# Substitutions in a minibinder against a Rhodococcus opacus short-chain dehydrogenase/reductase

Target, short-chain dehydrogenase/reductase SDR from Rhodococcus opacus: MVGLVNCAGTVMNEATADIALADFTRLHAVHIHGTLVWSQALVRSLDGRPGAIVNVGSIAGQFGHPRRIAYSSAKAAVHSMTKTMAVEWAAQGARVNAVAPG

Starting binder: SSPGVERLRAYAERFAAAARELRPELEISAEIVEEDGVTRLRIRLHDKVKGTNNTVSERVDDDGNPSEDEPIEIDDPDLGIPKLYIAN

Predicted complex (target, then binder):
Amino acid sequence: MVGLVNCAGTVMNEATADIALADFTRLHAVHIHGTLVWSQALVRSLDGRPGAIVNVGSIAGQFGHPRRIAYSSAKAAVHSMTKTMAVEWAAQGARVNAVAPG
Amino acid sequence: SSPGVERLRAYAERFAAAARELRPELEISAEIVEEDGVTRLRIRLHDKVKGTNNTVSERVDDDGNPSEDEPIEIDDPDLGIPKLYIAN
């Protein structure tokens, strides 16, 4: 069985009023764009084999978390993306899930 | 090398080929590297247009499973960070 863990690690603690747009954008790109591109690459590489994708979300993506506007919003997007990929790729045997570490 | 590591090498090569089709501006390699007595899966991502480089490395055991994370070098945050493994 071939597996992919979409794991991108940076968490940023910054007051929403003070966060630089560039830092916000960078954190989103690491979590969101990376999850998309690498999941697409895995699914294309399966060649009829069953596959597993585990996206690393966060409980912070399900609730408001102070000073984590970029991280929490990016992780909320990862949870939403996981649902879409799970629905679309189930017929070809790819199982797509997210874990929400606290 | 072990049969588990060879299976990881084969999947890593297919993964890199698929990733290149999605992002033709990237030079992508996914290599098994043996250094200092440890085996690593190393994914290198070079964007030929931006001139940026990301490197993801992970120690793997004889079954091809990850055993220890290593520092990740990120020049281009738009690429993200893949970790590929085979469960035996």
């Amino acid at each position: 069985m071939v597996g992919l863990v979409n794991c991108a690690g940076t968490v940023m603690n910054e007051a929403t009023a003070d966060i630089a747009l560039a830092d916000f954008t960078r954190l989103h790109a690491v979590h969101i764009h990376g999850t998309l591109v690498w999941s697409q690459a895995l699914v294309r590489s399966l060649d009829g084999r069953p596959g597993a994708i585990v996206n690393v979300g966060s409980i912070a993506g399900q609730f408001g978390h102070p000073r984590r506007i970029a991280y929490s919003s990016a992780k909320a997007a990862v949870h939403s993306m996981t649902k879409t990929m799970a629905v679309e790729w189930a017929a070809q045997g790819a199982r797509v899930n997210a874990v929400a570490p606290g | 090398s072990s049969p588990g590591v060879e299976r990881l090498r084969a999947y890593a090569e297919r993964f890199a080929a698929a990733a290149r089709e999605l992002r033709p501006e990237l030079e992508i390699s996914a290599e098994i590297v043996e250094e200092d007595g440890v085996t690593r899966l190393r994914i290198r991502l070079h964007d030929k247009v931006k001139g940026t480089n990301n490197t993801v490395s992970e120690r793997v055991d004889d079954d091809g499973n990850p055993s220890e994370d290593e520092p990740i070098e990120i020049d281009d945050p738009d690429l993200g960070i893949p970790k590929l493994y085979i469960a035996n």

All structures and effects on binding are a model's predictions, presumably reasonable but not measured.

## K83R and L84E

The K83R/L84E mutation was predicted to compromise affinity relative to the starting binder, which remained the template (the best design so far). In binder strand 4, K83 had formed a backbone hydrogen bond with target V5, while L84 grazed target G3. The mutant could not be placed reliably, so its contacts offered no explanation.

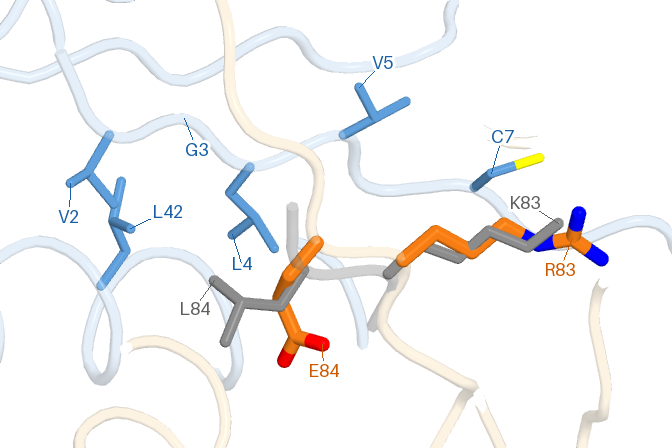
K83R and L84E near target G3, V5 and C7, with old side chains gray, new ones orange and target residues blue. Each close-up shows one of several predicted models, with close polar atoms joined by dashes; a bond that most other predictions lack is treated as absent in the text.

## Y11E, L22T and Y85M

These substitutions were a predicted loss for binding and were discarded. Y11 and L22 in binder helix 1 had rested against target V2 and Q40/A41/R44, respectively, and Y85 in strand 4 against target G3 and L4. No dependable binding mode emerged, possibly because too much nonpolar surface was removed.

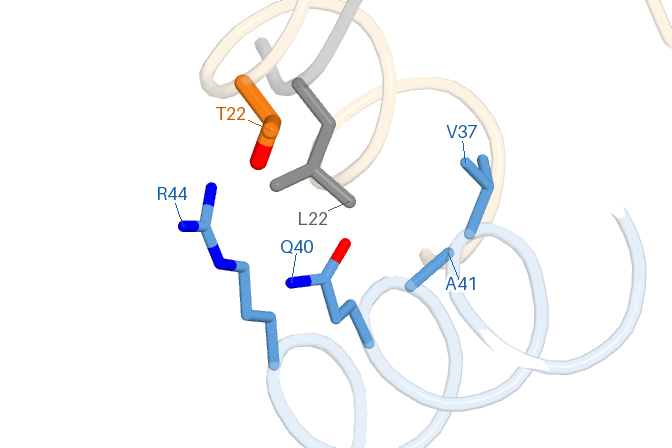
L22T, overlaid on the template's pose, near target V37, Q40, A41 and R44.

## L79I and Y85F

L79I/Y85F was a large predicted improvement and became the template. F85 kept the backbone bond to target G3 and extended its packing from G3 and L4 to V5. Loop residue 79 lost its faint contact with target G34 and W38, while binder Y11 and D78 gained hydrogen bonds to the target's G3 backbone and T10, respectively. A ring without a hydroxyl may suit this nonpolar strand better, although Y85F was not tested alone.

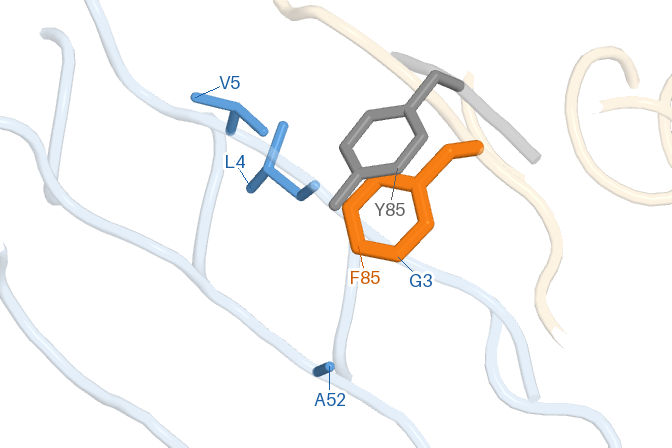
Y85F near target G3, L4, V5 and A52.

## E27D and G80P

This mutation was predicted to boost affinity greatly and was carried forward. Position 27 in binder strand 1 had no persistent target contact before or after. Loop residue 80 kept its backbone hydrogen bond to target W38, and binder D78 lost its bond to target T10. The contacts did not explain the gain, though proline may have stiffened the loop in a useful shape.

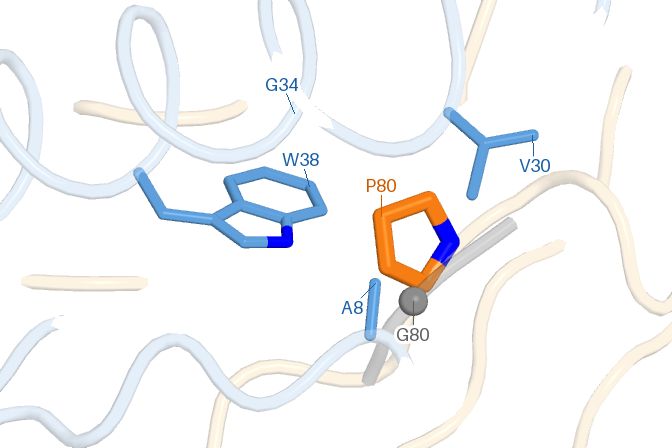
G80P near target V30, G34 and W38.

## A18S and E21D

In the model, this helix 1 pair was a loss for binding, and the template was kept. A18 had packed against target A41 and R44; serine hydrogen-bonded to the A41 backbone but no longer touched R44. The shorter D21 lost the salt bridge from E21 to target R44. The new hydrogen bond apparently did not compensate.

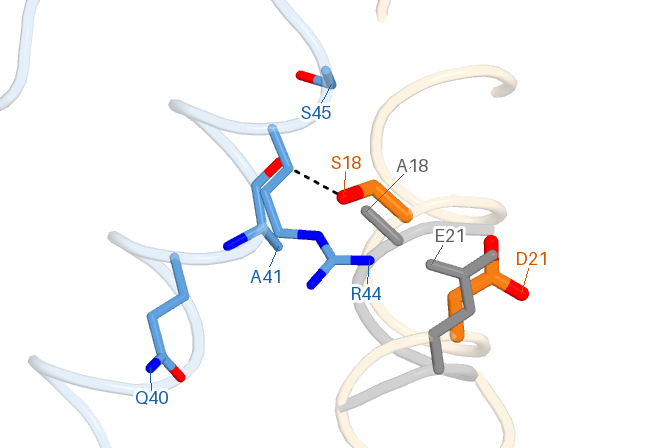
A18S and E21D near target A41 and R44.

## F15I, P80V and P82D

This mutant was a major predicted setback and was dropped. F15 in binder helix 1 had covered target L4, W38, A41 and L42, while P80 and P82 also engaged target W38. The modelled complex was unreliable, but a smaller side chain and a new charge plausibly suited this hydrophobic patch poorly.

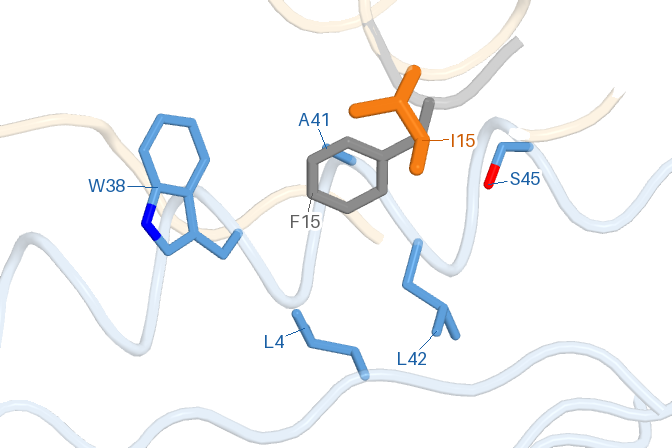
F15I, overlaid on the template's pose, near target L4, W38, A41 and L42.

## L22M and F85V

The L22M/F85V mutation sharply compromised predicted affinity and was not kept. M22 still met target Q40 and R44 but lost A41. V85 preserved the backbone bond and packing with target G3 but lost L4 and V5. Valine favors strands, yet probably lacked the ring's reach.

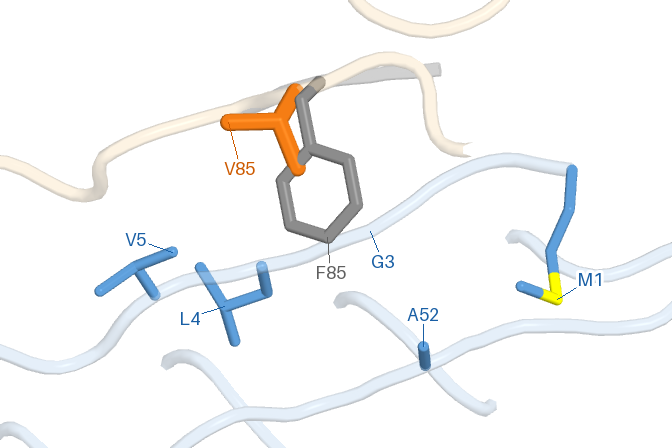
F85V near target G3, L4 and V5.

## Y11K and L26E

These substitutions amounted to a large computed loss for binding and were rejected. K11 still touched target V2 but lost the tyrosine's packing and hydrogen bond at G3. In binder strand 1, E26 gave up a marginal contact with target W38, and the salt bridge from binder E21 to target R44 also disappeared. A flexible lysine may be a poor stand-in for a flat ring against the target strand.

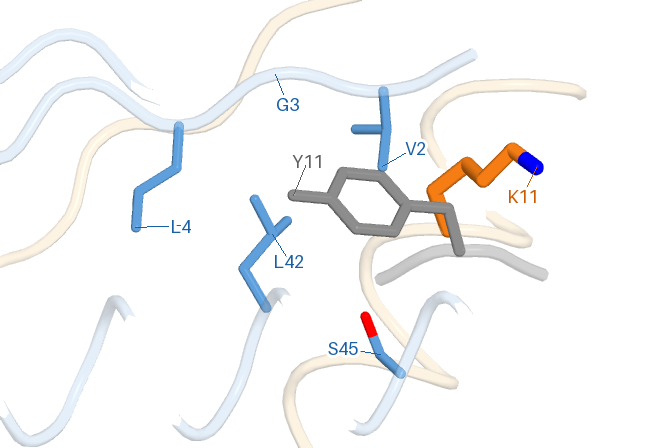
Y11K near target V2, G3 and L4.

## F15W, K83E and I86P

The predictions made this mutant a severe setback, leaving the template in place. F15 had occupied the patch around target W38, K83 had contacted target V5 and C7, and I86 had touched target V2. No trustworthy pose was obtained. Tryptophan may have crowded the patch, or proline, which lacks a backbone NH, may have distorted binder strand 4.

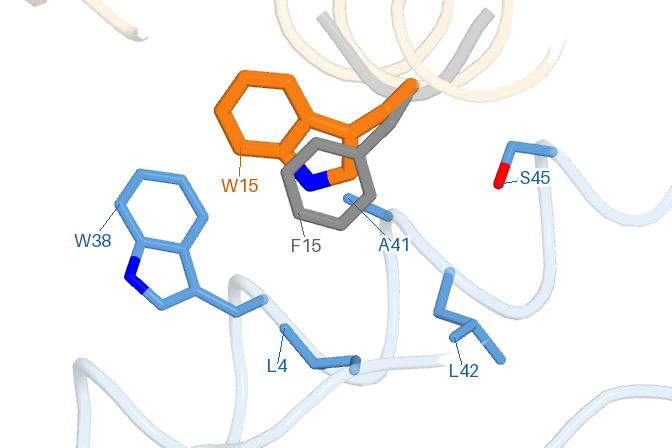
F15W, overlaid on the template's pose, near target L4, W38 and L42.

## Y11N and F15L

This mutation was expected to weaken affinity substantially and was discarded. N11 kept target V2 and hydrogen-bonded to target R49, but lost G3. L15 touched the same target residues as F15, while binder R14 lost its hydrogen bond to the target S45 backbone. Smaller side chains may have filled the space less well even where contacts persisted.

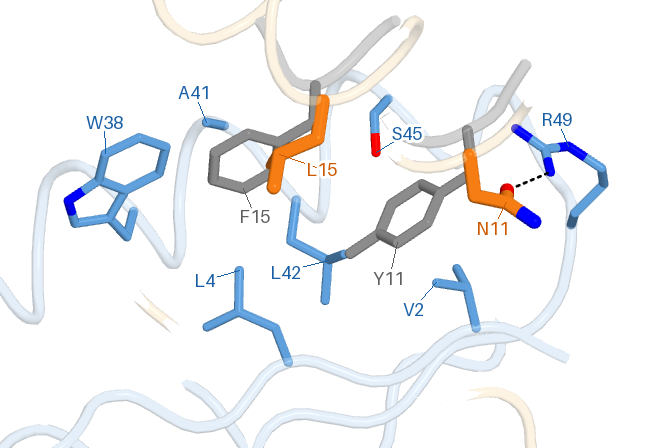
Y11N and F15L near target V2, L4, W38 and R49.

## P82I and L84V

This strand 4 pair was a heavy predicted loss for binding and was not adopted. I82 added target L4 to the existing W38 contact, and position 84 stayed peripheral. Binder I81 gained a backbone bond with target C7, but binder Y11 lost its hold on target G3. Gains at one end of the target strand may have cost fit at the other.

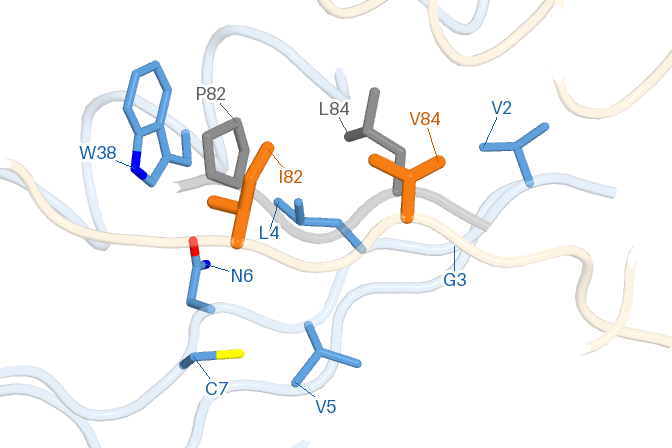
P82I and L84V near target G3, L4 and W38.

## E21Q, E25D and D47N

This mutant was a predicted improvement and became the template. Q21 only brushed target R44, giving up the salt bridge, and binder positions 25 (loop) and 47 (strand 2) still had no stable target contact. Elsewhere, binder P80 gained packing against target G34 and W38, and binder I81 formed the backbone bond with target C7. The benefit may have been indirect, and the salt bridge appeared dispensable.

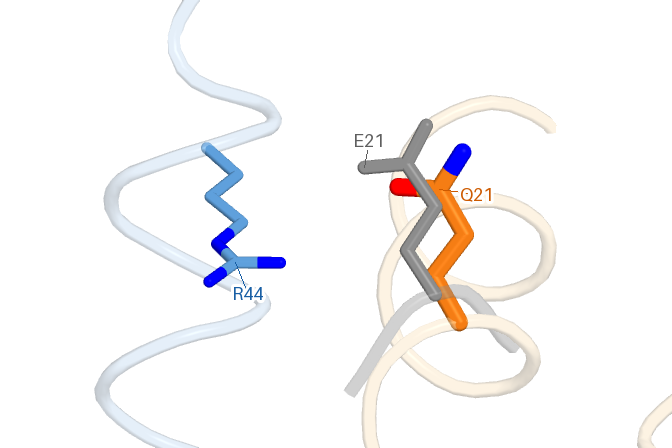
E21Q near target R44.

## R23M and F85N

The R23M/F85N mutation lowered predicted affinity and was set aside. Loop residue M23 added target W38 to its V37 contact. N85 kept the backbone bond with target G3 but lost L4 and V5, and binder I81 separated from target C7. A small polar side chain probably covered the nonpolar strand poorly.

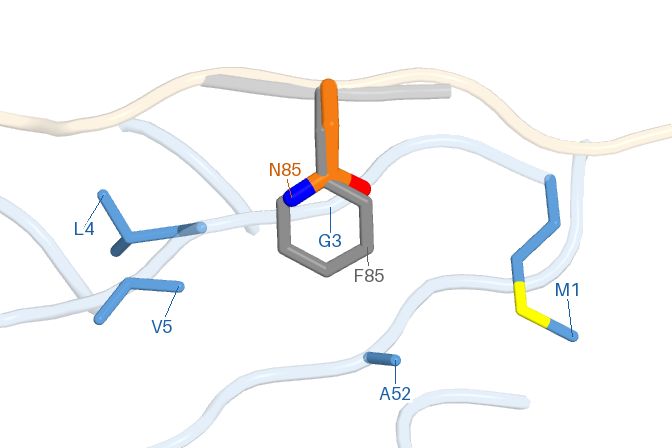
F85N near target G3, L4 and V5.

## K83Q and F85I

As modelled, this pair was a large loss for binding, so the template stood. Both backbone bonds to the target strand survived, but Q83 lost packing against target C7, and I85 against target L4 and V5. Strand pairing alone seemed insufficient without side-chain coverage.

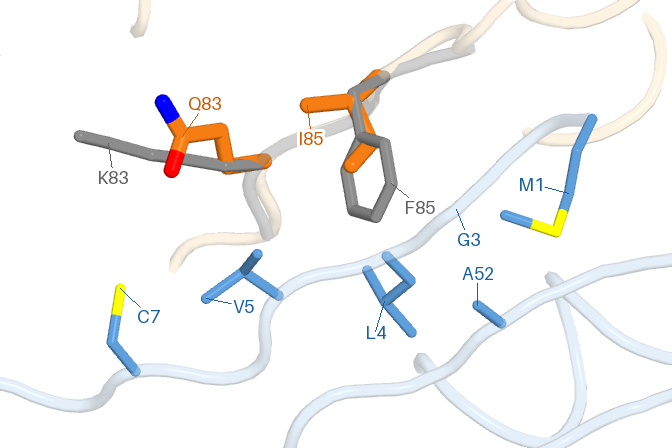
K83Q and F85I near target L4, V5 and C7.

## P77H, P82I and L84N

This combination was a considerable predicted setback and was dropped. Binder loop residue P77 had lightly touched target T10 and V30, P82 had rested on target W38, and L84 had skirted target G3 and L4. The mutant's placement was uncertain, and the cause unresolved.

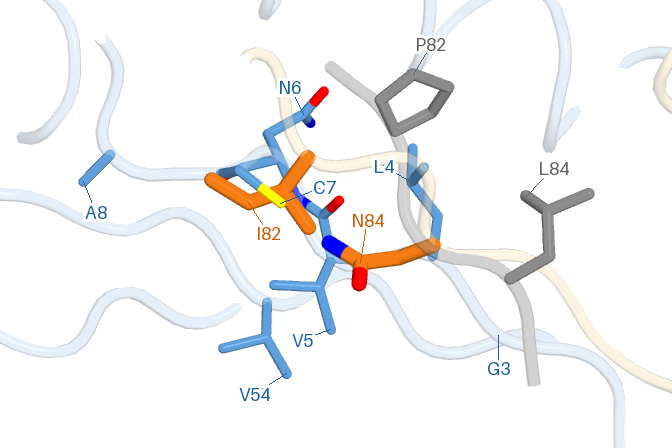
P82I and L84N, overlaid on the template's pose, near target G3, L4, V5 and N6.

## Y11Q, F15K and N47D

This mutation was predicted to compromise affinity severely and was rejected. Y11 had contacted target V2, G3, L42 and S45, and F15 the patch around target W38; N47D reversed an earlier substitution outside the interface. No reliable complex resulted, consistent with the cost of putting polar and charged groups on a hydrophobic surface.

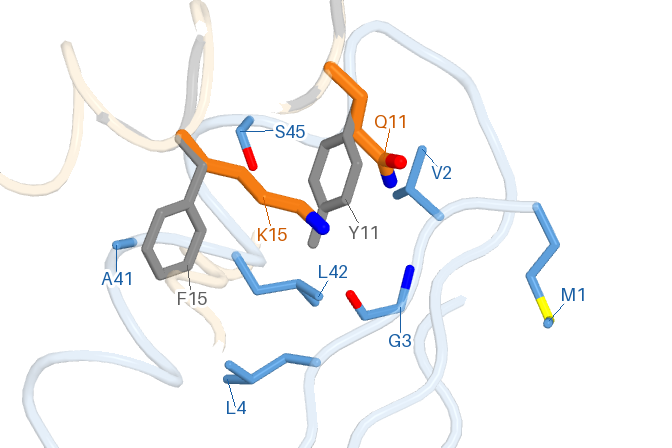
Y11Q and F15K, overlaid on the template's pose, near target V2, L4 and L42.

## K83L and F85I

These substitutions gave a large predicted loss for binding and were not retained. L83 traded packing on target C7 for V5, and I85 again lost target L4 and V5. Binder Y11 also packed less extensively. Leucine at 83 apparently could not make up for the missing ring.

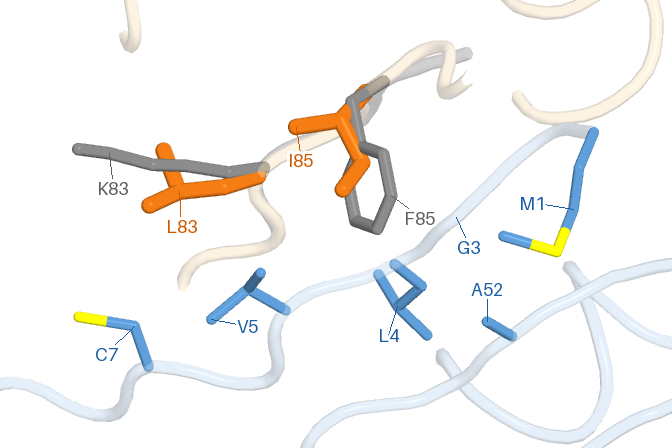
K83L and F85I near target L4, V5 and C7.

## L26F, I28Q and K83I

This mutant was a major computed setback and was discarded. I83 packed against target V5 as well as C7, but in binder strand 1, F26 lost a slight contact with target W38, and Q28 only grazed that ring where I28 had packed against it. Poorer burial of W38 or a disturbed binder core may have contributed.

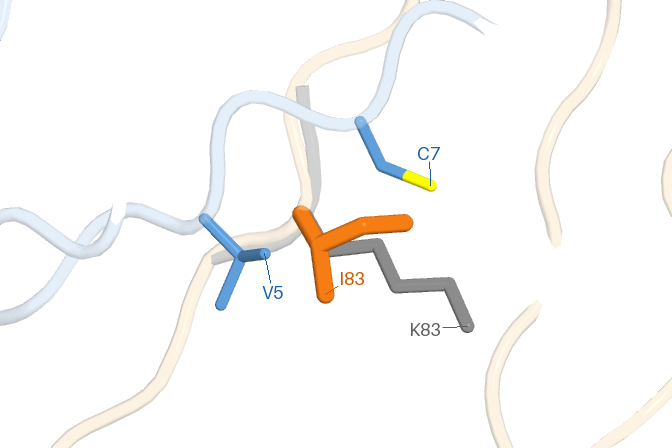
K83I near target V5 and C7.

## D78N and K83R

The D78N/K83R mutation strongly reduced predicted affinity, and the template was retained. Neutral N78 still touched target R26 but lost the aspartate's salt bridge. R83 reproduced the lysine's contacts, while binder Y11, I81 and A87 lost some packing. The missing charge pair was a plausible cause, though not an isolated one.

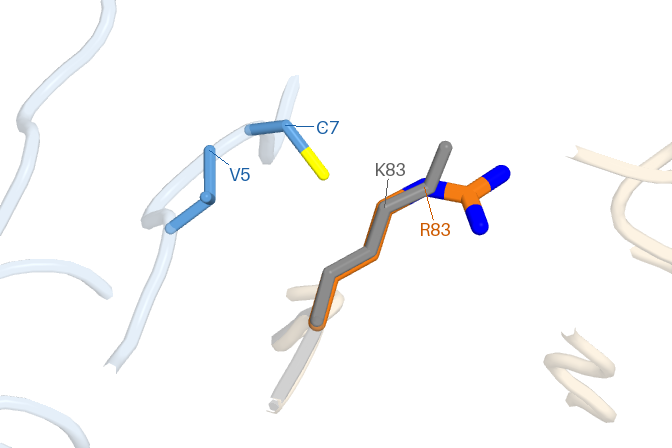
K83R near target V5 and C7.

## The final design and what the target favors

The best design carried E21Q, E25D, E27D, D47N, L79I, G80P and Y85F. It had a confidently modelled interface and was predicted to bind far better than the starting binder.

Final binder: SSPGVERLRAYAERFAAAARQLRPDLDISAEIVEEDGVTRLRIRLHNKVKGTNNTVSERVDDDGNPSEDEPIEIDDPDIPIPKLFIAN

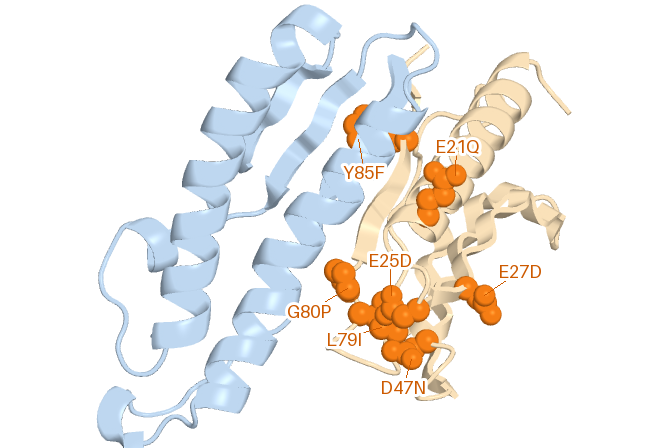
The final complex, with the target pale blue, the binder pale orange and side chains that differ from the start as orange spheres.

Because substitutions were always combined, preferences at single positions remained inferences. The predictions favored a binder strand that paired through the backbones of I81, K83, F85 and A87 with target C7, V5, G3 and M1, respectively. Phenylalanine at 85 covered target L4 and V5, and lysine at 83 was never bettered. On binder helix 1, they favored aromatic Y11 and F15 over the target strand and hydrophobic patch, with small A18 and nonpolar L22 against target A41 and R44. Binder I28, L45, P80 and P82 surrounded target W38, and acidic D78 paired with target R26.

The predictions argued against shrinking the rings at binder positions 11, 15 and 85, placing polar or charged groups around target W38, and neutralizing binder D78. They did not require a salt bridge to target R44.